# Side-chain changes in a nanobody against 8-oxo-dGTP diphosphatase

The binder covers a largely nonpolar surface of 8-oxo-dGTP diphosphatase from Thermodesulfobacteriota, where strands, helices and loops present leucine and aromatic side chains alongside an acidic glutamate. The binder is a nanobody (VHH) of 123 residues. All complexes are modeled, and all binding outcomes are predicted from them rather than measured.

Target sequence: MKRFPVVAALITRGGKVFLARRPEGKLRGGLWEFPGGKLEEGEEPREALARELEEELGIKAKVGELLAEVEHDYPDVSIRLLCYACEILEGEPQPLEGQELGWFSPAEVDKLELAPADRLLWQRLRRAFPLQS

Starting nanobody: QVQLQESGGGLVQAGGSLRLSCTTSGLTNNSYIVSWFRQAPGEEREFVGAILLILETTDYADSVKGRFTISRDNAKNTFYLQMNSLKTEDTAVYYCAARRAFPLDEAGRYPYWGQGTQVTVSS

Backbone model:
Amino acid sequence: MKRFPVVAALITRGGKVFLARRPEGKLRGGLWEFPGGKLEEGEEPREALARELEEELGIKAKVGELLAEVEHDYPDVSIRLLCYACEILEGEPQPLEGQELGWFSPAEVDKLELAPADRLLWQRLRRAFPLQS
Amino acid sequence: QVQLQESGGGLVQAGGSLRLSCTTSGLTNNSYIVSWFRQAPGEEREFVGAILLILETTDYADSVKGRFTISRDNAKNTFYLQMNSLKTEDTAVYYCAARRAFPLDEAGRYPYWGQGTQVTVSS
């Protein structure tokens, strides 16, 4: 099955993580996700993510490092989710696509109903603490 | 270039408290883990605790949980290790160290270390 690259942003402020919830009635509606989307023709991943954040939230963001990558097979599509660290440079997030927006502590994110790929991504980000001595 | 320097070590009575500082430079983004380690004479270096900067989450060795707390200065150049209810077993040279947190599959090795600060807990 062909996997489509999807970009996602980890945006943090004061130890909280920004997430958006799909409107009810949409595919996977009611689930929380990291903001982002698919690449357009000829787009580089970071370029795509900056565009998606502006389109969805009305913000200009600095797209930093790739933090994690997960693969997930939905019944209708298989994706490769690429998560980048992002910093808001201008604006405040606005729900330009009818989504619900929120800032959550990591403990709160642990309890949210995340989309399946986003749950895997979140687990990967949380495991960044290897206990090495 | 990442650099770290510890300060605040000293002599303290058992049951007392001490706060160590780790002054950093070169942490250009939040994709780092900053950790404290300690080493007593003749022993191997031991993990004490860590903070993942991008999520601001912390983790601690079992031997110090509930007694030690890591925090970060609002200016983002200094990390603290607050040590409470100190025991003679906490006597060691304390080091701060940093590594990149991502990509996750990199080894857990810490390439950046401070010079260490001595903590001595007397009975």
């Amino acid at each position: 099955m062909k996997r489509f690259p999807v970009v996602a942003a980890l945006i943090t402020r004061g130890g909280k993580v920004f997430l958006a919830r799909r409107p009810e009635g949409k595919l996977r509606g009611g689930l929380w996700e990291f903001p982002g989307g698919k690449l357009e023709e000829g787009e580089e991943p970071r370029e795509a993510l900056a565009r998606e954040l502006e389109e969805e939230l009305g913000i200009k963001a600095k797209v930093g490092e790739l933090l994690a990558e997960v693969e997930h097979d939905y019944p209708d599509v298989s994706i490769r989710l690429l998560c980048y660290a992002c910093e808001i440079l201008e604006g405040e997030p606005q729900p330009l696509e009818g989504q619900e927006l929120g800032w959550f502590s990591p403990a709160e994110v642990d309890k949210l109903e995340l989309a399946p790929a986003d749950r895997l991504l979140w687990q990967r980000l949380r495991r960044a603490f290897p206990l090495q001595s | 270039q990442v650099q770290l320097q510890e300060s605040g070590g000293g002599l303290v009575q058992a049951g007392g408290s001490l706060r160590l500082s780790c002054t950093t430079s070169g942490l250009t983004n939040n994709s780092y883990i900053v950790s404290w380690f300690r080493q007593a004479p003749g022993e191997e270096r031991e993990f004490v605790g860590a903070i993942l900067l991008i999520l601001e989450t912390t983790d601690y060795a079992d031997s110090v949980k509930g007694r030690f707390t890591i925090s970060r200065d609002n200016a983002k150049n200094t990390f603290y290790l607050q040590m409470n209810s100190l025991k003679t077993e906490d006597t060691a040279v304390y080091y701060c160290a940093a590594r990149r947190a991502f990509p996750l599959d990199e080894a857990g090795r810490y390439p950046y270390w401070g010079q260490g600060t001595q903590v001595t807990v007397s009975s």

Residues are numbered sequentially along each chain, not by an antibody scheme. Initially, the nanobody's CDR1 loop hydrogen-bonds to target Glu65, while CDR2 and CDR3 supply the nonpolar contacts. Each round changes the parent sequence, meaning the best design up to that point.

## Round 1: Leu55Tyr

Following Leu55Tyr, predicted binding to the target is greatly reduced. In the parent sequence, CDR2 residue Leu55 rests against target Trp122, whereas the variant has no reliable modeled pose. The larger, hydroxyl-tipped side chain may be hard to accommodate, but there are no dependable contacts to confirm this. Leu55 stays.

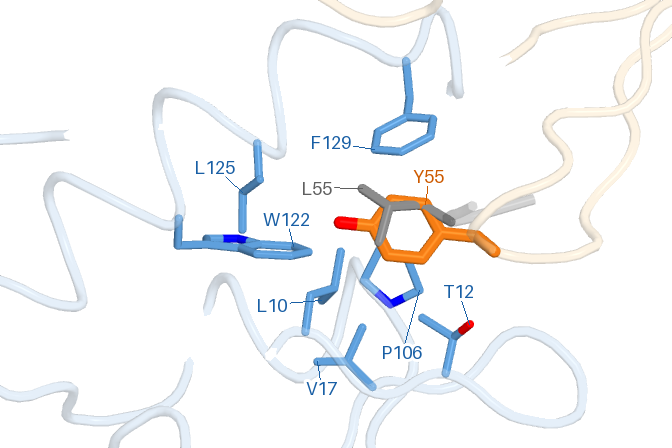
Leu55Tyr, with the old side chain in gray, the new one in orange, and target residues including Val17, Pro106 and Trp122 in blue. Only one of the repeated predictions is pictured each time, with dashes for its possible hydrogen bonds; the text goes by what most predictions agree on, which may be fewer bonds.

## Round 2: Leu55Lys

Computed binding for Leu55Lys is much weaker than for the parent sequence. The leucine contact with target Trp122 gives way to an uncertain pose. A plausible cause is the cost of burying a charged amine among nonpolar groups. The change is dropped.

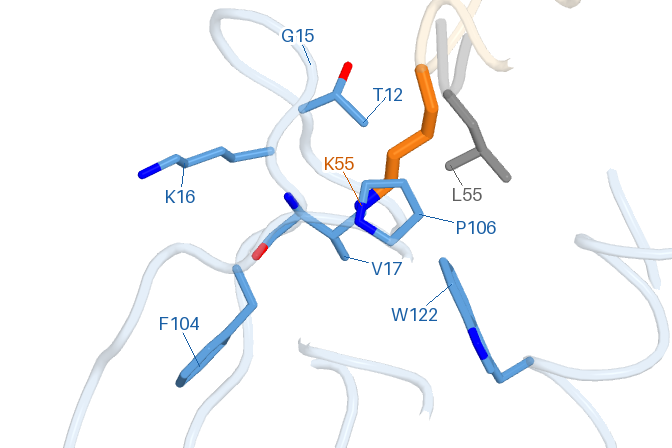
Leu55Lys laid onto the parent pose, near target Val17, Pro106 and Trp122.

## Round 3: Arg99Ser

Against the target, the Arg99Ser variant is predicted to perform far worse than the parent sequence. Arg99 in CDR3 hydrogen-bonds to the backbone of target Ala128. Serine is probably too short to span that distance, although the variant cannot be placed with confidence. Arg99 is retained.

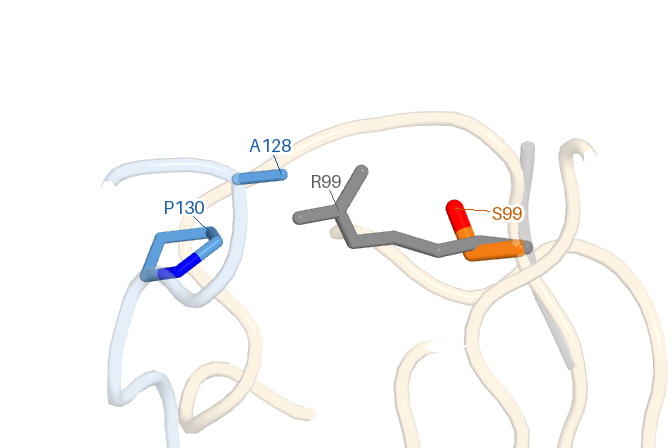
Arg99Ser overlaid on the parent pose, with target Ala128 and Pro130.

## Round 4: Leu55Gly

With Leu55Gly, the modeled complex seems far more loosely bound. Glycine removes the side chain that meets target Trp122, and no trustworthy pose emerges. Lost nonpolar packing and a more flexible CDR2 could both contribute. The parent sequence is unchanged.

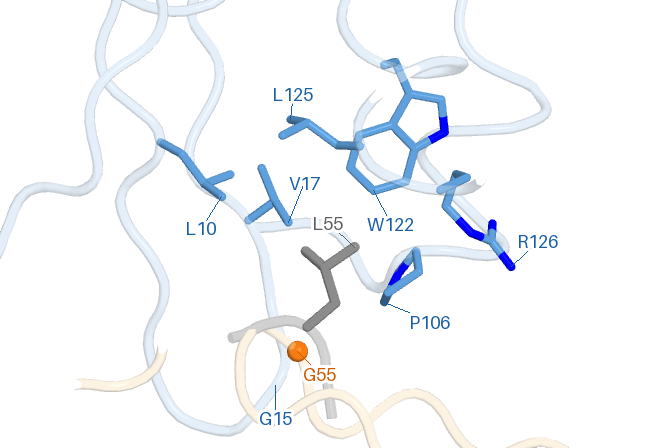
Leu55Gly superimposed on the parent pose, beside target Leu10, Val17 and Trp122.

## Round 5: Phe102Val

For the Phe102Val variant, predicted binding is weaker than that of the parent sequence. Phe102 in CDR3 bridges target Leu67, on a strand, and target Leu125 and Ala128, on a helix. Valine touches only target Leu66 and Leu67, suggesting that it is too small to cover both elements.

Elsewhere, binder Ile54 gains target Ala85, while binder Glu56 and Leu104 lose target Gly15 and Arg127, respectively. Phe102 stays.

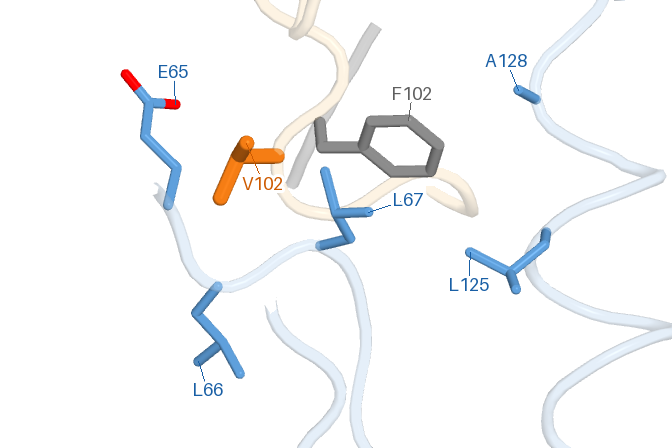
Phe102Val with target Leu66, Leu67, Leu125 and Ala128.

## Round 6: Leu55Trp

Leu55Trp yields a binder expected to grip the target much less firmly than the parent sequence does. Where leucine meets target Trp122, tryptophan also reaches target Val17, Pro106 and Leu125, and hydrogen-bonds to the backbone of the last. Binder Asn30 adds a hydrogen bond to target Thr12.

However, binder Ile54 loses target Leu67, and binder Thr57 loses target Pro106. The bulky indole may displace its CDR2 neighbors, though the contacts alone do not explain so large a decline. The change is rejected.

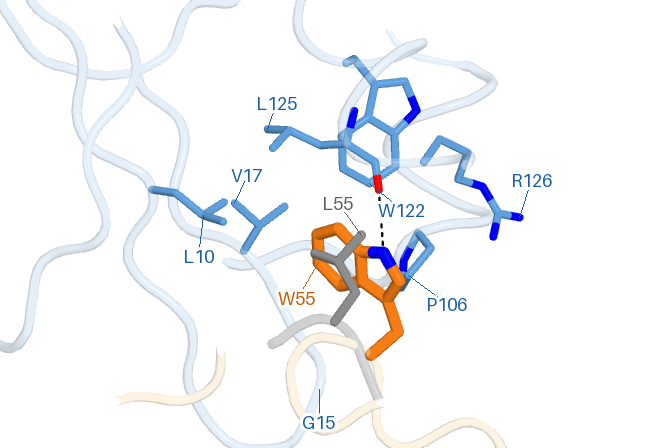
Leu55Trp among target Val17, Pro106, Trp122 and Leu125.

## Round 7: Leu52Val

Following Leu52Val, modeled binding is reduced. Leu52 in CDR2 lies against target Ala128 and Phe129, but the shorter valine keeps only Phe129, and the nanobody shifts.

Binder Ile54 and Leu55 now touch target Phe129, and the Ile54 backbone hydrogen-bonds to target Thr12. In exchange, binder Leu55, Glu56 and Thr57 lose target Trp122, Gly15 and Pro106, respectively. Leucine appears to help position the whole loop, and it is kept.

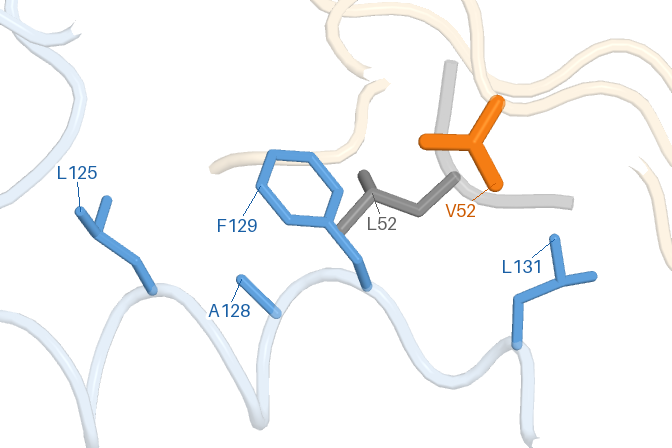
Leu52Val beside target Ala128 and Phe129.

## Round 8: Leu52Phe

The computed result for Leu52Phe is much weaker binding. The ring keeps target Phe129 but trades target Ala128 for Pro130. The pose again moves, gaining the hydrogen bond to target Thr12 and losing the same CDR2 contacts with target Trp122, Gly15 and Pro106. Since both a smaller and a larger nonpolar residue fare worse, shape probably matters here beyond hydrophobicity. Leu52 remains.

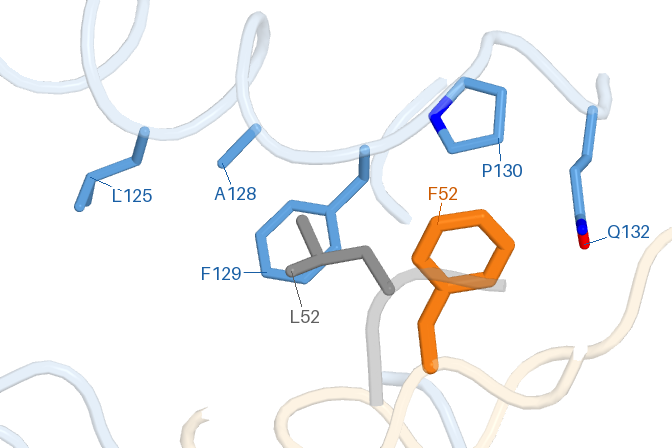
Leu52Phe with target Ala128, Phe129 and Pro130.

## Round 9: Leu104Thr

The Leu104Thr variant is predicted to perform about on par with the parent sequence. Leu104 in CDR3 contacts target Arg127 and Ala128, while threonine retains only Ala128. Binder Asn29 also loses its hydrogen bond to target Glu65. These losses appear tolerable, but without a gain the change is not carried forward.

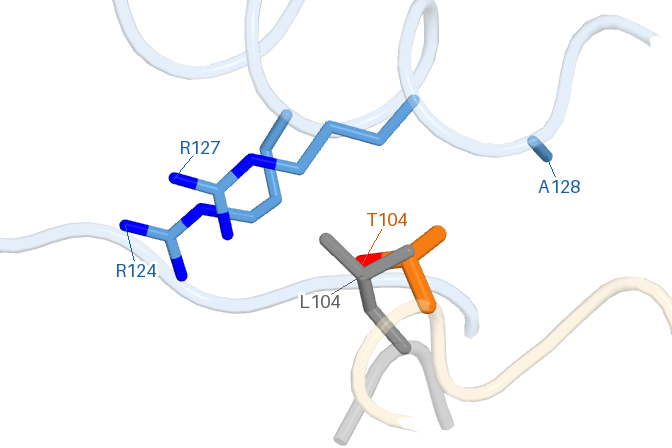
Leu104Thr near target Arg124, Arg127 and Ala128.

## Round 10: Ala50Leu

With Ala50Leu, the predicted complex seems much more loosely bound. The methyl group of CDR2 residue Ala50 sits against target Phe129, whereas leucine meets target Leu131. Binder Leu52 loses target Ala128, although binder Leu55 gains target Phe129 and the binder's Ile54 backbone bonds to target Thr12. The added bulk may crowd the target's C-terminal segment. Ala50 is kept.

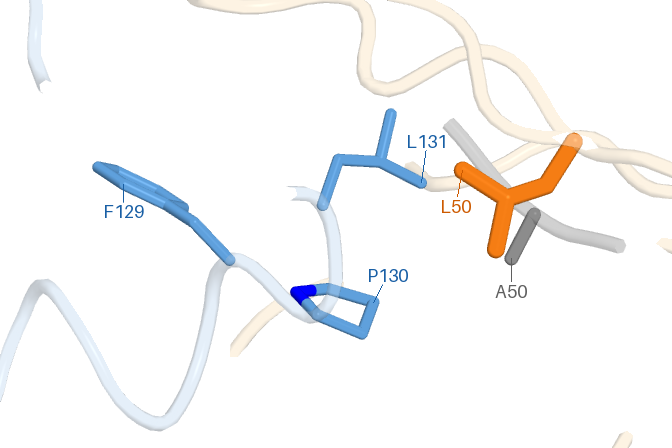
Ala50Leu alongside target Phe129, Pro130 and Leu131.

## Round 11: Glu56Asp

The Glu56Asp variant has weaker computed binding than the parent sequence. Glu56 in CDR2 lies against target Gly15, which aspartate only grazes. Because the charge is preserved, the likely cause is the shorter reach of a side chain with one less methylene. Glu56 stays.

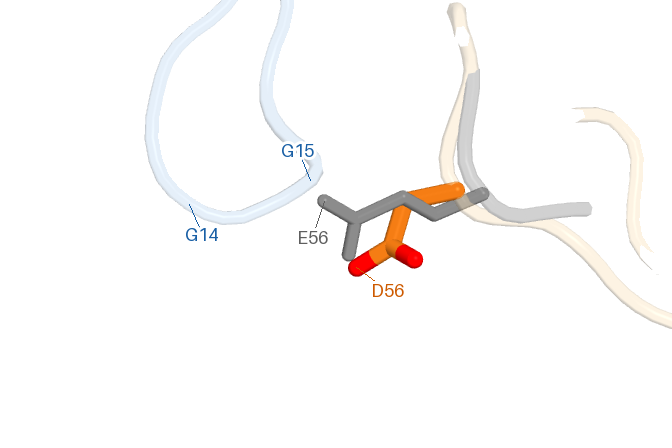
Glu56Asp next to target Gly14 and Gly15.

## Round 12: Ser31Asn

Ser31Asn yields a binder predicted to grip the target more firmly than the parent sequence does. Ser31 in CDR1 hydrogen-bonds to target Glu65. Asparagine preserves that bond and also touches target Leu67. Its amide remains a good donor for the carboxylate, and the modest extra reach may account for the gain. Ser31Asn enters the parent sequence.

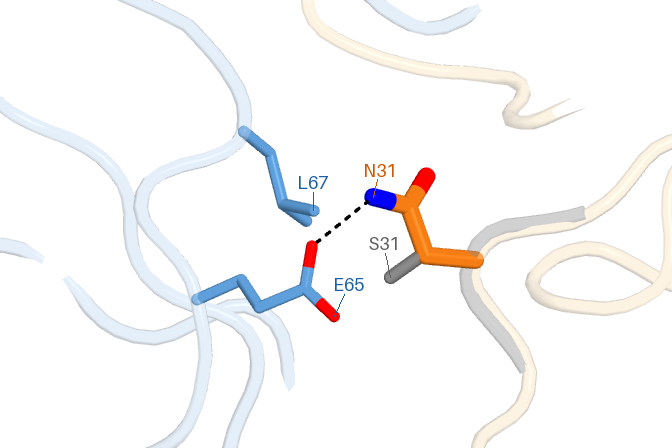
Ser31Asn with target Glu65 and Leu67.

## Round 13: Ala50Val

Following Ala50Val, predicted binding is reduced relative to the new parent sequence. Valine contacts target Pro130 in place of Phe129, and the nanobody moves. Binder Leu55 leaves target Trp122 for Thr12 and Phe129, and binder Asp59 gains target Pro130. Binder Glu56 and Thr57 lose target Gly15 and Pro106, respectively.

Together with Ala50Leu, this suggests little room for more than a methyl group at this position. Alanine is retained.

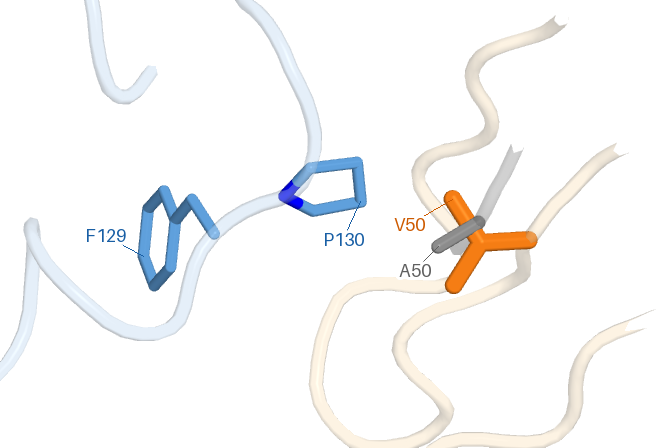
Ala50Val beside target Phe129 and Pro130.

## Round 14: Leu55Phe

Computed binding for Leu55Phe is tighter. In the current parent sequence, Leu55 touches target Leu10 and Trp122. Phenylalanine keeps both and adds target Thr12, Val17, Pro106 and Phe129. As the pose adjusts, binder Glu56 gains target Gly14, while binder Thr57 and Asp59 lose target Pro106 and Phe129, respectively.

A plain phenyl ring seems to fill this nonpolar site without the hydroxyl of tyrosine or the bulk of tryptophan, although those changes were made without Ser31Asn. Leu55Phe joins Ser31Asn in the parent sequence.

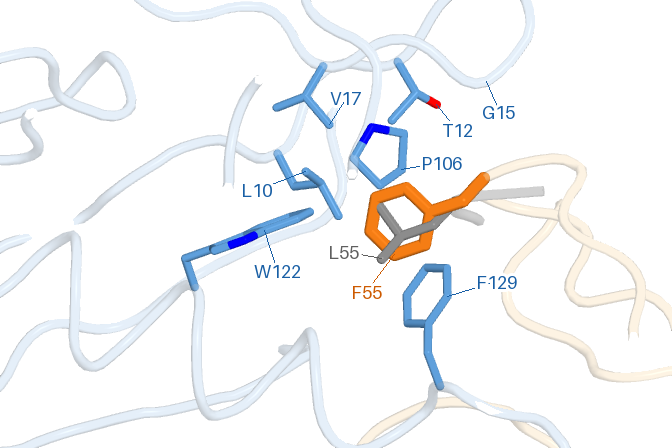
Leu55Phe among target Leu10, Thr12, Val17, Pro106, Trp122 and Phe129.

## Round 15: Phe102Ser

Against the target, the Phe102Ser variant is expected to perform far worse than the parent sequence. The ring spanning target Leu67, Leu125 and Ala128 is gone, and the nanobody's placement becomes uncertain. In line with the valine result, this patch appears to need a large nonpolar side chain, and serine is both small and polar. Phe102 remains.

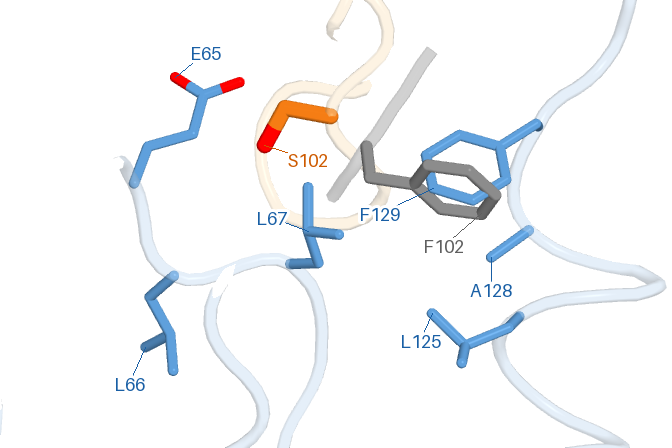
Phe102Ser laid onto the parent pose, with target Leu67, Leu125 and Ala128.

## Round 16: Thr57Glu

With Thr57Glu, the modeled complex seems about as tightly bound as before. Thr57 in CDR2 now contacts target Phe129. Glutamate keeps that contact, reaches target Pro106 and forms a salt bridge with target Arg126.

Meanwhile, binder Phe55 loses target Phe129, and binder Ile54 loses the backbone hydrogen bond to target Thr12 present in this parent. These losses, or the cost of desolvating the charges, may offset the gains. Thr57 stays.

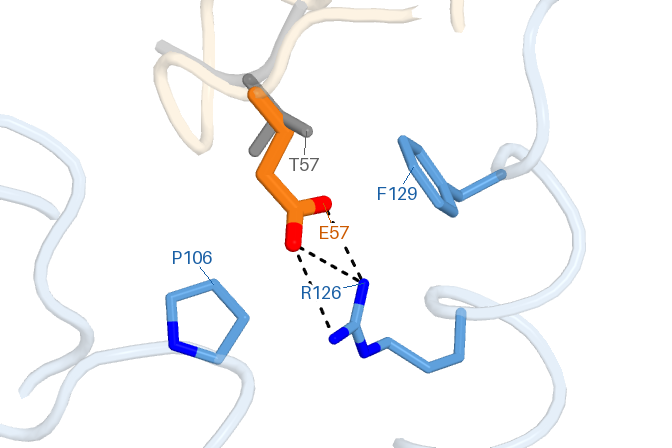
Thr57Glu near target Pro106, Arg126 and Phe129.

## Round 17: Asn31Tyr

For the Asn31Tyr variant, predicted binding is much weaker than that of the parent sequence. Tyrosine lies against target Leu67 and Ala85 but gives up the asparagine's hydrogen bond to target Glu65. Binder Asn29 loses its bond to that glutamate too, and binder Ile54 touches target Thr12 without its former hydrogen bond. The new packing apparently cannot replace these polar interactions. Asn31 is kept.

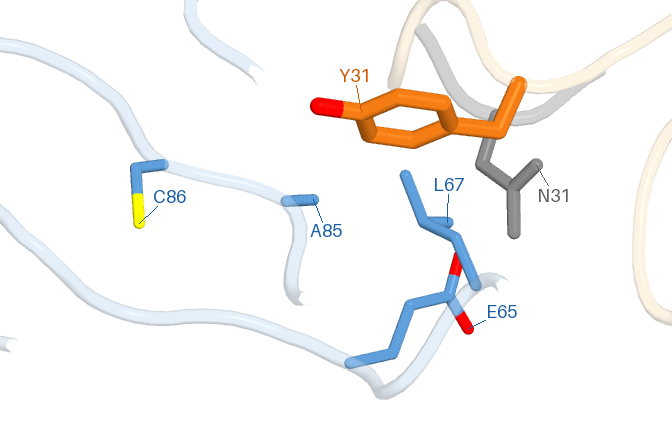
Asn31Tyr with target Glu65, Leu67 and Ala85.

## The resulting design: Ser31Asn and Leu55Phe

The best design carries Ser31Asn and Leu55Phe. It is predicted to bind far better than the starting nanobody, and its interface is modeled with confidence.

Final sequence: QVQLQESGGGLVQAGGSLRLSCTTSGLTNNNYIVSWFRQAPGEEREFVGAILLIFETTDYADSVKGRFTISRDNAKNTFYLQMNSLKTEDTAVYYCAARRAFPLDEAGRYPYWGQGTQVTVSS

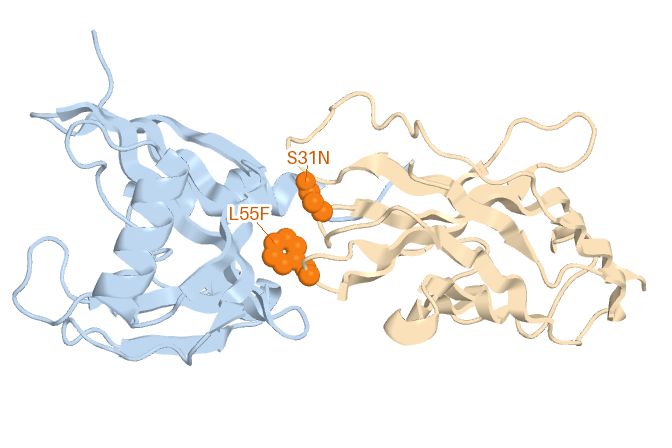
The whole final complex, with the target in pale blue, the binder in pale orange, and the Ser31Asn and Leu55Phe side chains as orange spheres.

## What the predictions favor

The predictions favor phenylalanine at two binder positions. Phe55 occupies the site around target Leu10, Val17, Pro106 and Trp122, where leucine serves less well and tyrosine, tryptophan, lysine and glycine fare far worse. Phe102 bridges target Leu67, Leu125 and Ala128, and neither valine nor serine replaces it.

Target Glu65 is best served by polar partners: hydrogen bonds from binder Asn29 and Asn31, and a salt bridge from binder Arg100. At binder position 31, a compact amide is preferred to serine, and tyrosine is strongly disfavored.

Along the target's C-terminal stretch from Ala128 to Leu131, the models favor a small alanine at binder position 50 and leucine at 52. They also prefer the reach of glutamate at binder position 56, and arginine over serine at 99, although that arginine's initial hydrogen bond is not seen in the final interface. Binder positions 57 and 104 each tolerate the one change tried.

The changes to avoid are those that shrink the nonpolar anchors, crowd CDR2 or trade the hydrogen bonds to target Glu65 for packing, even when the new side chain touches more of the target.